Biochemist: The target is an Smr domain-containing protein from Oscillospiraceae, possibly just one domain of it, and the binder is a 72-residue minibinder.

The target sequence is MEVYTVNLEEGMPYVDEALEHLEKSLRRAKSGGCKVVKFIHGYGSSGKGGKIRRAVRLELERKWERGELALVVPGERFSLFDPDTQQMMRRHFFVTRDSDMGRNNLGVTLVMLK

The starting binder is MSERDRRRRQEAIDVFLEGLFADVENNPDEDPQEIENRFVAGVAELAKRLDPEELLAKARRALERLRALRRR

This is the structural model for those sequences.
């Protein structure tokens, strides 16, 4: 099993298109039995990139607050020393193989499904 | 360094090693070289922030355990 990677900035979408893609991807992950999803939302090299990052992170935080996600880990915290990452690893050790582990990638956010 | 930070770093070693061995038990057909590659990569990441003496002690014990499993 591997981290399901979803590129939300591909094709330079508007924010609402990126959020729709986020929703579709979570449904696919849930139905496909994937437990960890990595969303690439970018760091903000253009005006759209910054807006996508902010909107995606806010929506994922809202989902977590509503109990729809087990964990949300911003890429800059995704490391062996982060308590939430450690909780993710205990459930799904395969996340340690992800190329962004320990790399302080501000352009991604990882989530763990319930 | 605070005691909370030290405890968190110590937990990182244990969490990684516990997870690695559980993964090895759950995937008995995995290539032994790939298991060692993951061990080395994880230890390298841990070494960035951990006391070398504590890391070395736990890493040496873990390596001995990995090699014992392969001799079976």
């Amino acid at each position: 099993m591997e981290v399901y990677t979803v590129n939300l900035e591909e094709g330079m979408p508007y924010v609402d298109e990126a959020l729709e893609h986020l929703e579709k991807s979570l449904r696919r992950a849930k139905s496909g039995g994937c437990k960890v999803v990595k969303f690439i939302h970018g760091y903000g090299s253009s005006g759209k990139g910054g807006k996508i990052r902010r909107a995606v992170r806010l929506e994922l935080e809202r989902k977590w607050e509503r109990g729809e996600l087990a964990l949300v880990v911003p890429g800059e915290r995704f490391s062996l020393f982060d308590p939430d990452t450690q909780q993710m690893m205990r459930r799904h050790f395969f996340v340690t193989r992800d190329s962004d582990m320990g790399r302080n990638n501000l352009g991604v956010t990882l989530v763990m499904l319930k | 360094m605070s005691e909370r930070d030290r405890r968190r770093r110590q937990e990182a070693i244990d969490v990684f090693l516990e997870g690695l061995f559980a993964d090895v038990e759950n995937n008995p057909d995995e290539d032994p070289q790939e298991i060692e590659n993951r061990f080395v990569a994880g230890v390298a990441e841990l070494a960035k922030r951990l006391d070398p003496e504590e890391l070395l002690a736990k890493a040496r014990r873990a390596l001995e355990r990995l090699r014992a499993l392969r001799r079976r």

Where does it sit?

Structural biologist: Its first two helices cover a site formed by the target's helical residues Pro83, Gln86, Met89, Arg90, Phe93, Thr96 and Arg97, and loop residues Leu80, Phe81, Met101 and Gly102. Every structure and binding outcome here is computed rather than measured.

Biochemist: Taking the starting design as the incumbent, our best so far, is the L46F variant a stronger binder?

Structural biologist: No, it is predicted to be weaker. In binder helix 2, Phe46 rests on the target's Leu80 and Phe81, as leucine does. Binder Arg9 and Val15 gain contacts, but binder Leu50 loses target Phe81, so the larger ring may disturb neighbouring packing.

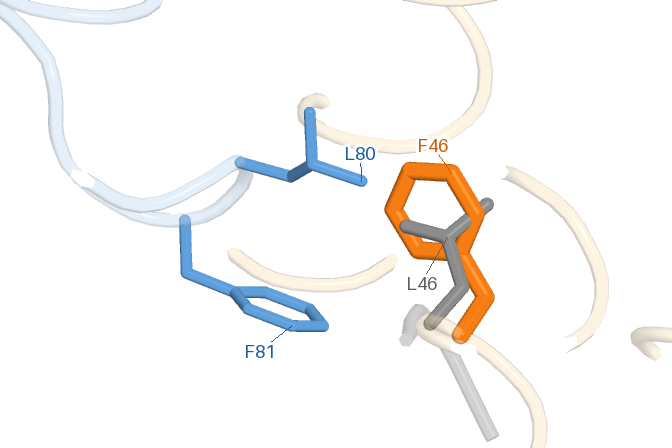
L46F beside target Leu80 and Phe81, with the old side chain gray, the new one orange and target residues blue. These views use one predicted model apiece and draw its polar contacts as dashes; only those that persist from model to model count as bonds in the text.

Biochemist: Predict the consequence of G42V for target engagement.

Structural biologist: Probably much weaker engagement. Gly42, in binder helix 2, only grazes target Leu80, and valine leaves no reliable model of the complex. There may be no room for a side chain.

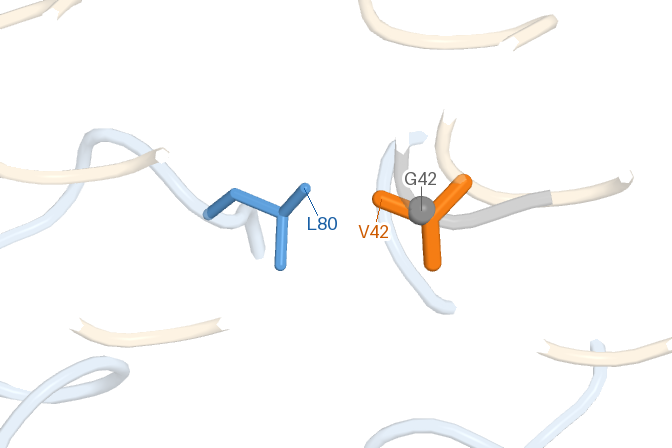
G42V near target Leu80.

Biochemist: Is L46E expected to keep, gain or lose binding?

Structural biologist: It is likely to lose a great deal. Leucine's contacts with target Leu80 and Phe81 give way to an uncertain pose, presumably because burying a carboxylate against hydrocarbon is costly.

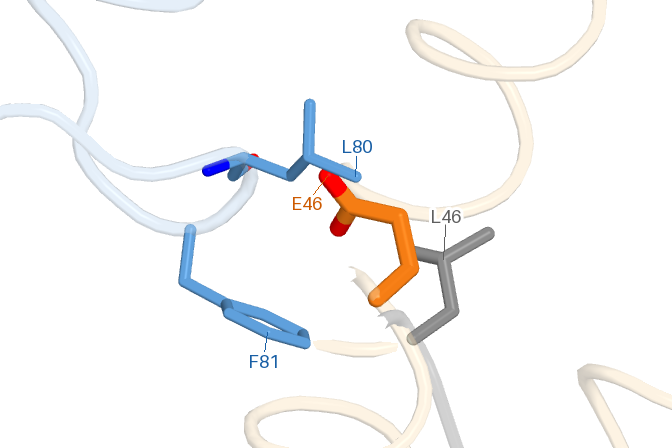
L46E laid onto the earlier design's pose, with target Leu80 and Phe81.

Biochemist: Say whether L20I hurts or helps.

Structural biologist: It hurts badly in the prediction. Leu20, in binder helix 1, leans on target Phe93, whereas the isoleucine variant cannot be placed confidently. The two are equally large, so shape may matter: isoleucine branches closer to the backbone.

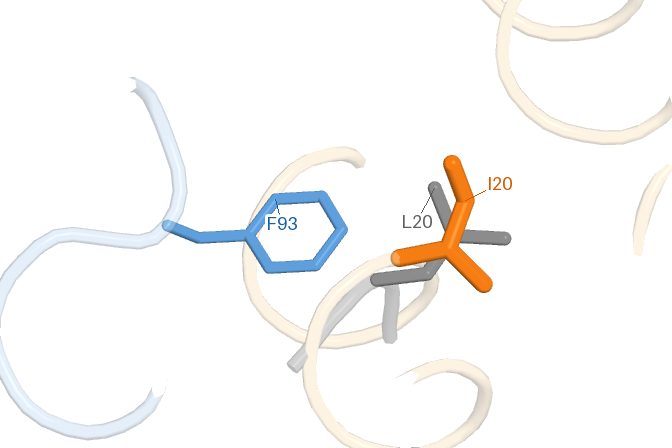
L20I beside target Phe93.

Biochemist: Does G42F make a stronger binder?

Structural biologist: No, a far weaker one is predicted. Glycine's light touch on target Leu80 is again replaced by an unreliable pose, which fits a gap too tight for bulk.

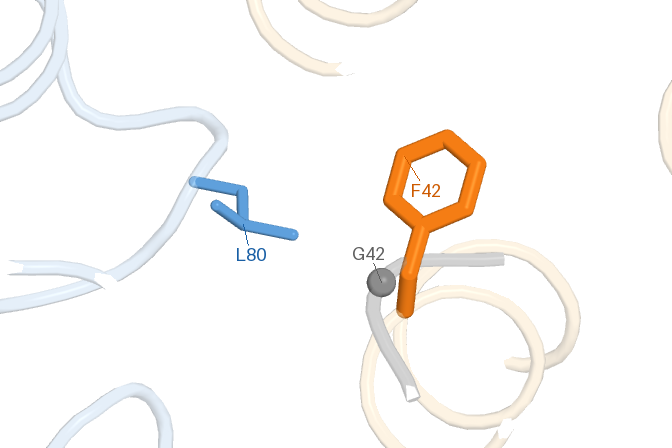
G42F near target Leu80.

Biochemist: What should L20Y do to engagement?

Structural biologist: Probably weaken it. Tyrosine could in principle stack on target Phe93, which leucine touches, but no dependable pose emerges. Its larger, polar-tipped ring may fit poorly.

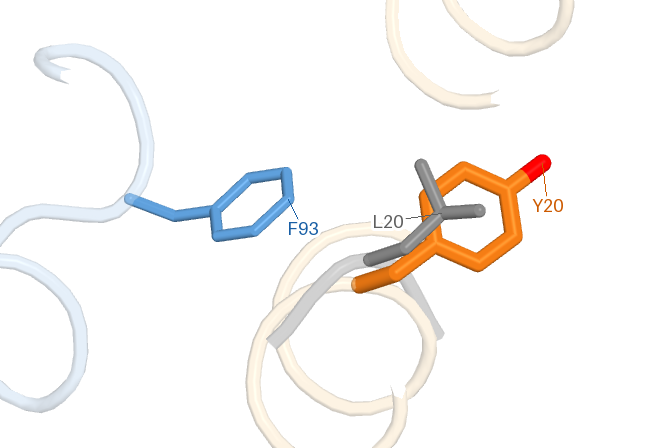
L20Y beside target Phe93.

Biochemist: Would R8I with D23E keep, gain or lose binding?

Structural biologist: It is likely to gain, and becomes the incumbent. Both mutations are in binder helix 1. Arg8 touches target Pro83; Ile8 keeps that, adds Phe81 and forms a backbone hydrogen bond to Gln86. Glu23, longer than aspartate, stays on target Phe93 and reaches Arg97 for a salt bridge. Binder Glu11 also pairs with target Arg90, and binder Val15 gains target Met89, though binder Phe16 loses target Leu80. Hydrophobic cover and charge pairing could both contribute, and neither mutation can be credited alone.

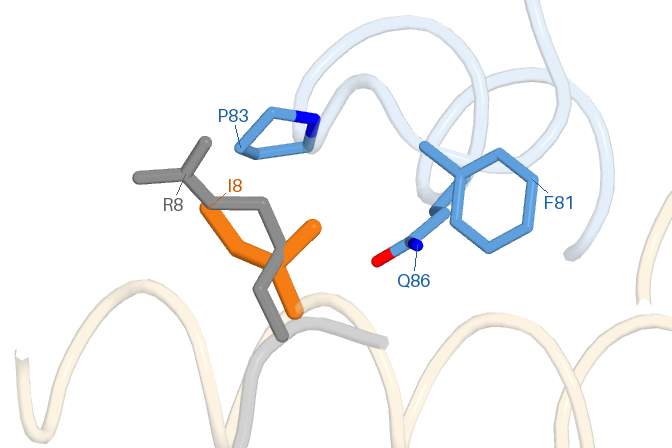
R8I with target Phe81, Pro83 and Gln86.

Biochemist: Does L20I with R49A hurt or help?

Structural biologist: It is predicted to hurt. This time Ile20 is placed against target Phe93, like leucine, and Ala49 in binder helix 2 keeps arginine's contact with target Phe81. So isoleucine can fit, and the contacts don't explain the decline.

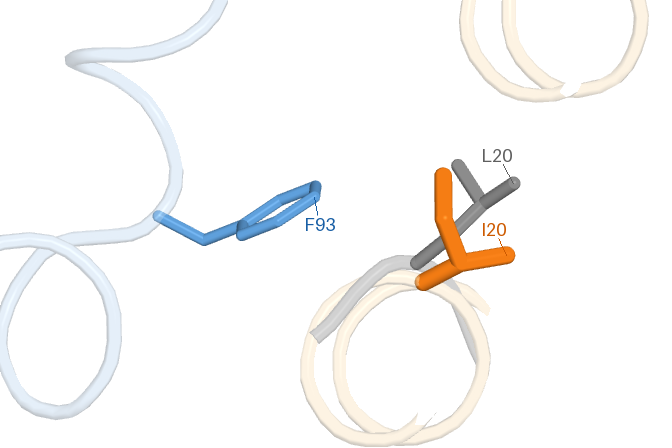
L20I against target Phe93.

Biochemist: Is the variant with L20A and R49G stronger?

Structural biologist: No, it is predicted to be far weaker, with no trustworthy pose. The mutations strip away side chains that cover target Phe93 and Phe81, and glycine may also loosen the helix. Either could be responsible.

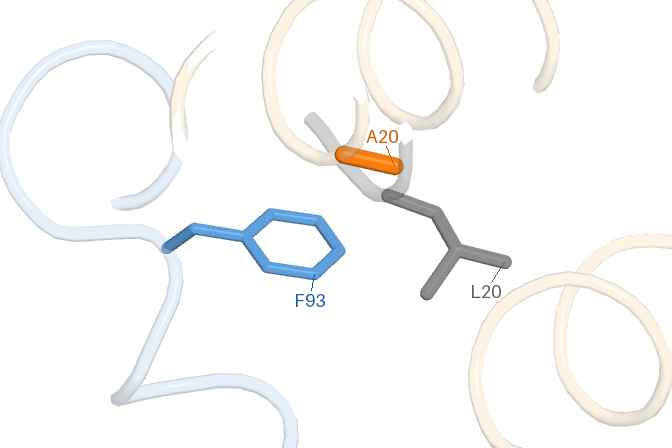
L20A beside target Phe93.

Biochemist: Predict how V15L affects engagement.

Structural biologist: It probably strengthens it, and this variant becomes the incumbent. In binder helix 1, valine touches target Gln86, Met89 and Arg90. Leucine keeps only Gln86 and Arg90, and binder Phe16 also loses Met89, so extra contacts aren't the explanation. Leucine may fit those side chains' hydrocarbon stems better, and it generally favors helices more than valine does.

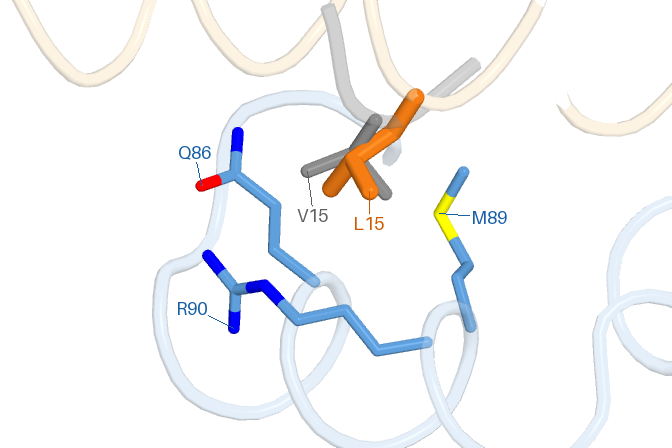
V15L with target Gln86, Met89 and Arg90.

Biochemist: Is A12G expected to keep, gain or lose binding?

Structural biologist: It is likely to lose. Ala12, in binder helix 1, nestles against target Leu80 and Phe81, while glycine merely brushes Leu80, Gln86 and Met89. Binder Ile13 and Phe16 gain contacts, but binder Leu46 and Leu50 lose target Phe81, and binder Arg38 loses target Arg97. The methyl group seems to help seat both helices.

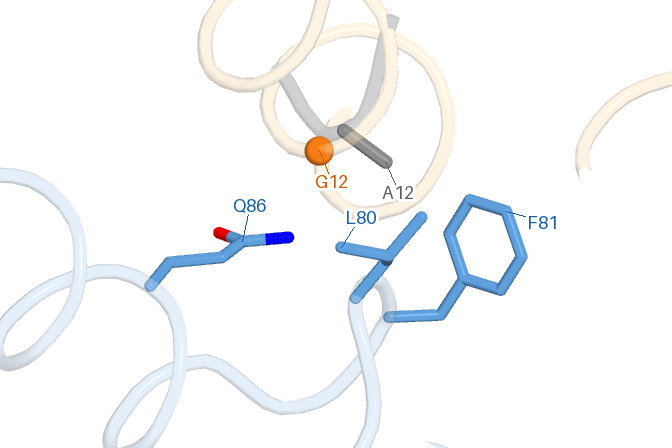
A12G with target Leu80, Phe81 and Gln86.

Biochemist: Say whether E45R hurts or helps.

Structural biologist: It is predicted to hurt greatly. Glu45, in binder helix 2, forms a salt bridge with target Arg103. Arginine instead lies against target Leu80 and Met101 and hydrogen-bonds to Thr96's backbone. Those new contacts apparently don't compensate for reversing the charge near a positive target residue.

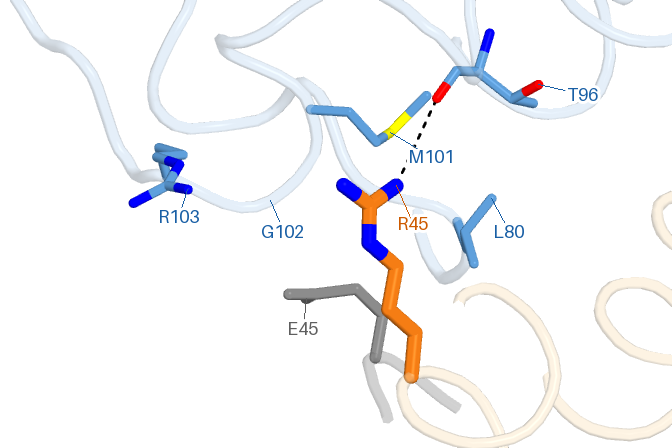
E45R with target Leu80, Thr96, Met101, Gly102 and Arg103.

Biochemist: Does A12I with L20Y give a stronger binder?

Structural biologist: No, the prediction is far weaker, and the pose is uncertain. Isoleucine may crowd target Leu80 and Phe81, where alanine fits, but tyrosine in place of the leucine on target Phe93 is already unfavorable alone. The blame can't be apportioned.

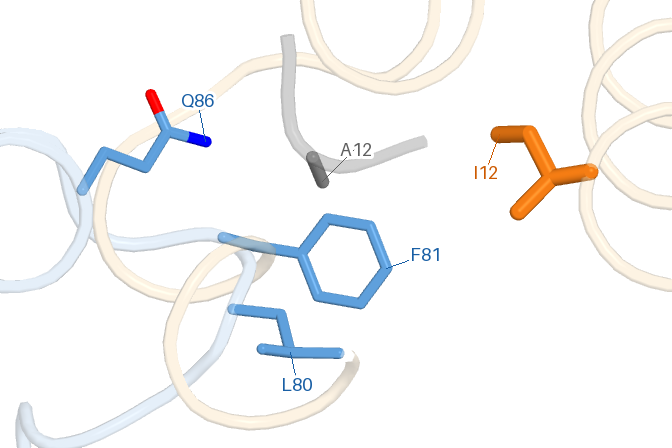
A12I laid onto the earlier design's pose, with target Leu80, Phe81 and Gln86.

Biochemist: What would L15F with G42P do to engagement?

Structural biologist: Probably weaken it sharply, leaving no credible pose. Phenylalanine may be too bulky where leucine meets target Gln86 and Arg90, while proline could kink binder helix 2 beside target Leu80. Neither effect is isolated.

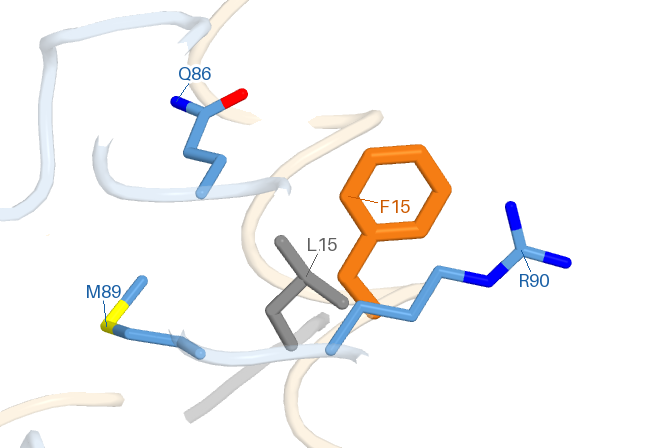
L15F with target Gln86, Met89 and Arg90.

Biochemist: Should R38H keep, gain or lose binding?

Structural biologist: It is likely to gain, and takes over as incumbent. Arg38, in binder helix 2, presses against target Arg97, positive against positive. Histidine, mostly neutral, keeps that contact, adds target Phe93 and hydrogen-bonds to Thr96, which binder Phe16 now touches too. Less repulsion and a closer fit plausibly explain the gain. Binder Glu45 loses its bridge to target Arg103, so that pairing looks dispensable, and binder Lys48 no longer sits near the same positive charge.

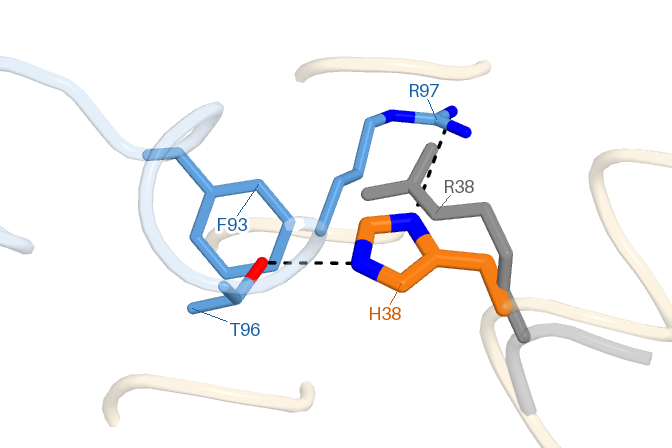
R38H with target Phe93, Thr96 and Arg97.

Biochemist: Does A12G with E34D hurt or help?

Structural biologist: It is predicted to hurt. Glycine again trades alanine's packing on target Leu80 and Phe81 for glancing contacts, here with Leu80 and Gln86. Neither acid at position 34, in binder helix 2, touches the target consistently, so the missing methyl is the likelier cause.

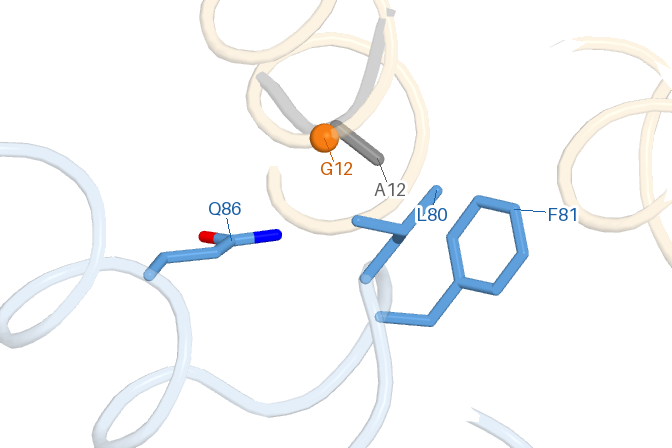
A12G with target Leu80, Phe81 and Gln86.

Biochemist: Which design is best overall?

Structural biologist: The one carrying R8I, V15L, D23E and R38H. It is predicted to bind far better than the start, with a confidently modelled interface.

Its sequence is MSERDRRIRQEAIDLFLEGLFAEVENNPDEDPQEIENHFVAGVAELAKRLDPEELLAKARRALERLRALRRR

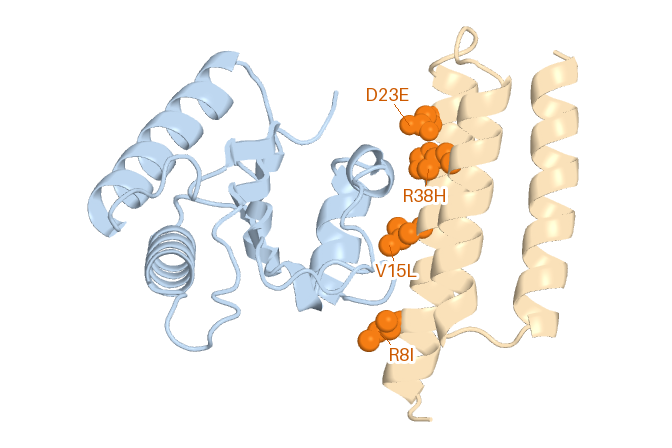
The final complex, target pale blue and binder pale orange, with side chains that differ from the start as orange spheres.

Biochemist: What does this target want from a binder?

Structural biologist: The predictions favor close-fitting hydrophobic cover for two patches. Around target Leu80 and Phe81, the binder supplies Ile8, a small Ala12, Leu46, Leu50 and probably the stem of Arg49, with glycine at 42 leaving room. Around target Phe93, it supplies Phe16, Leu20 and His38, which also hydrogen-bonds to target Thr96. Between them, binder Leu15 lies on target Gln86 and Arg90.

The target's arginines suit acidic partners: binder Glu11 for Arg90, and binder Glu23 and Glu30 for Arg97. On the binder, the predictions disfavor arginine at 38 or 45, a charge or aromatic ring at 46, bulk at 42, glycine at 12, and every replacement tried for Leu20.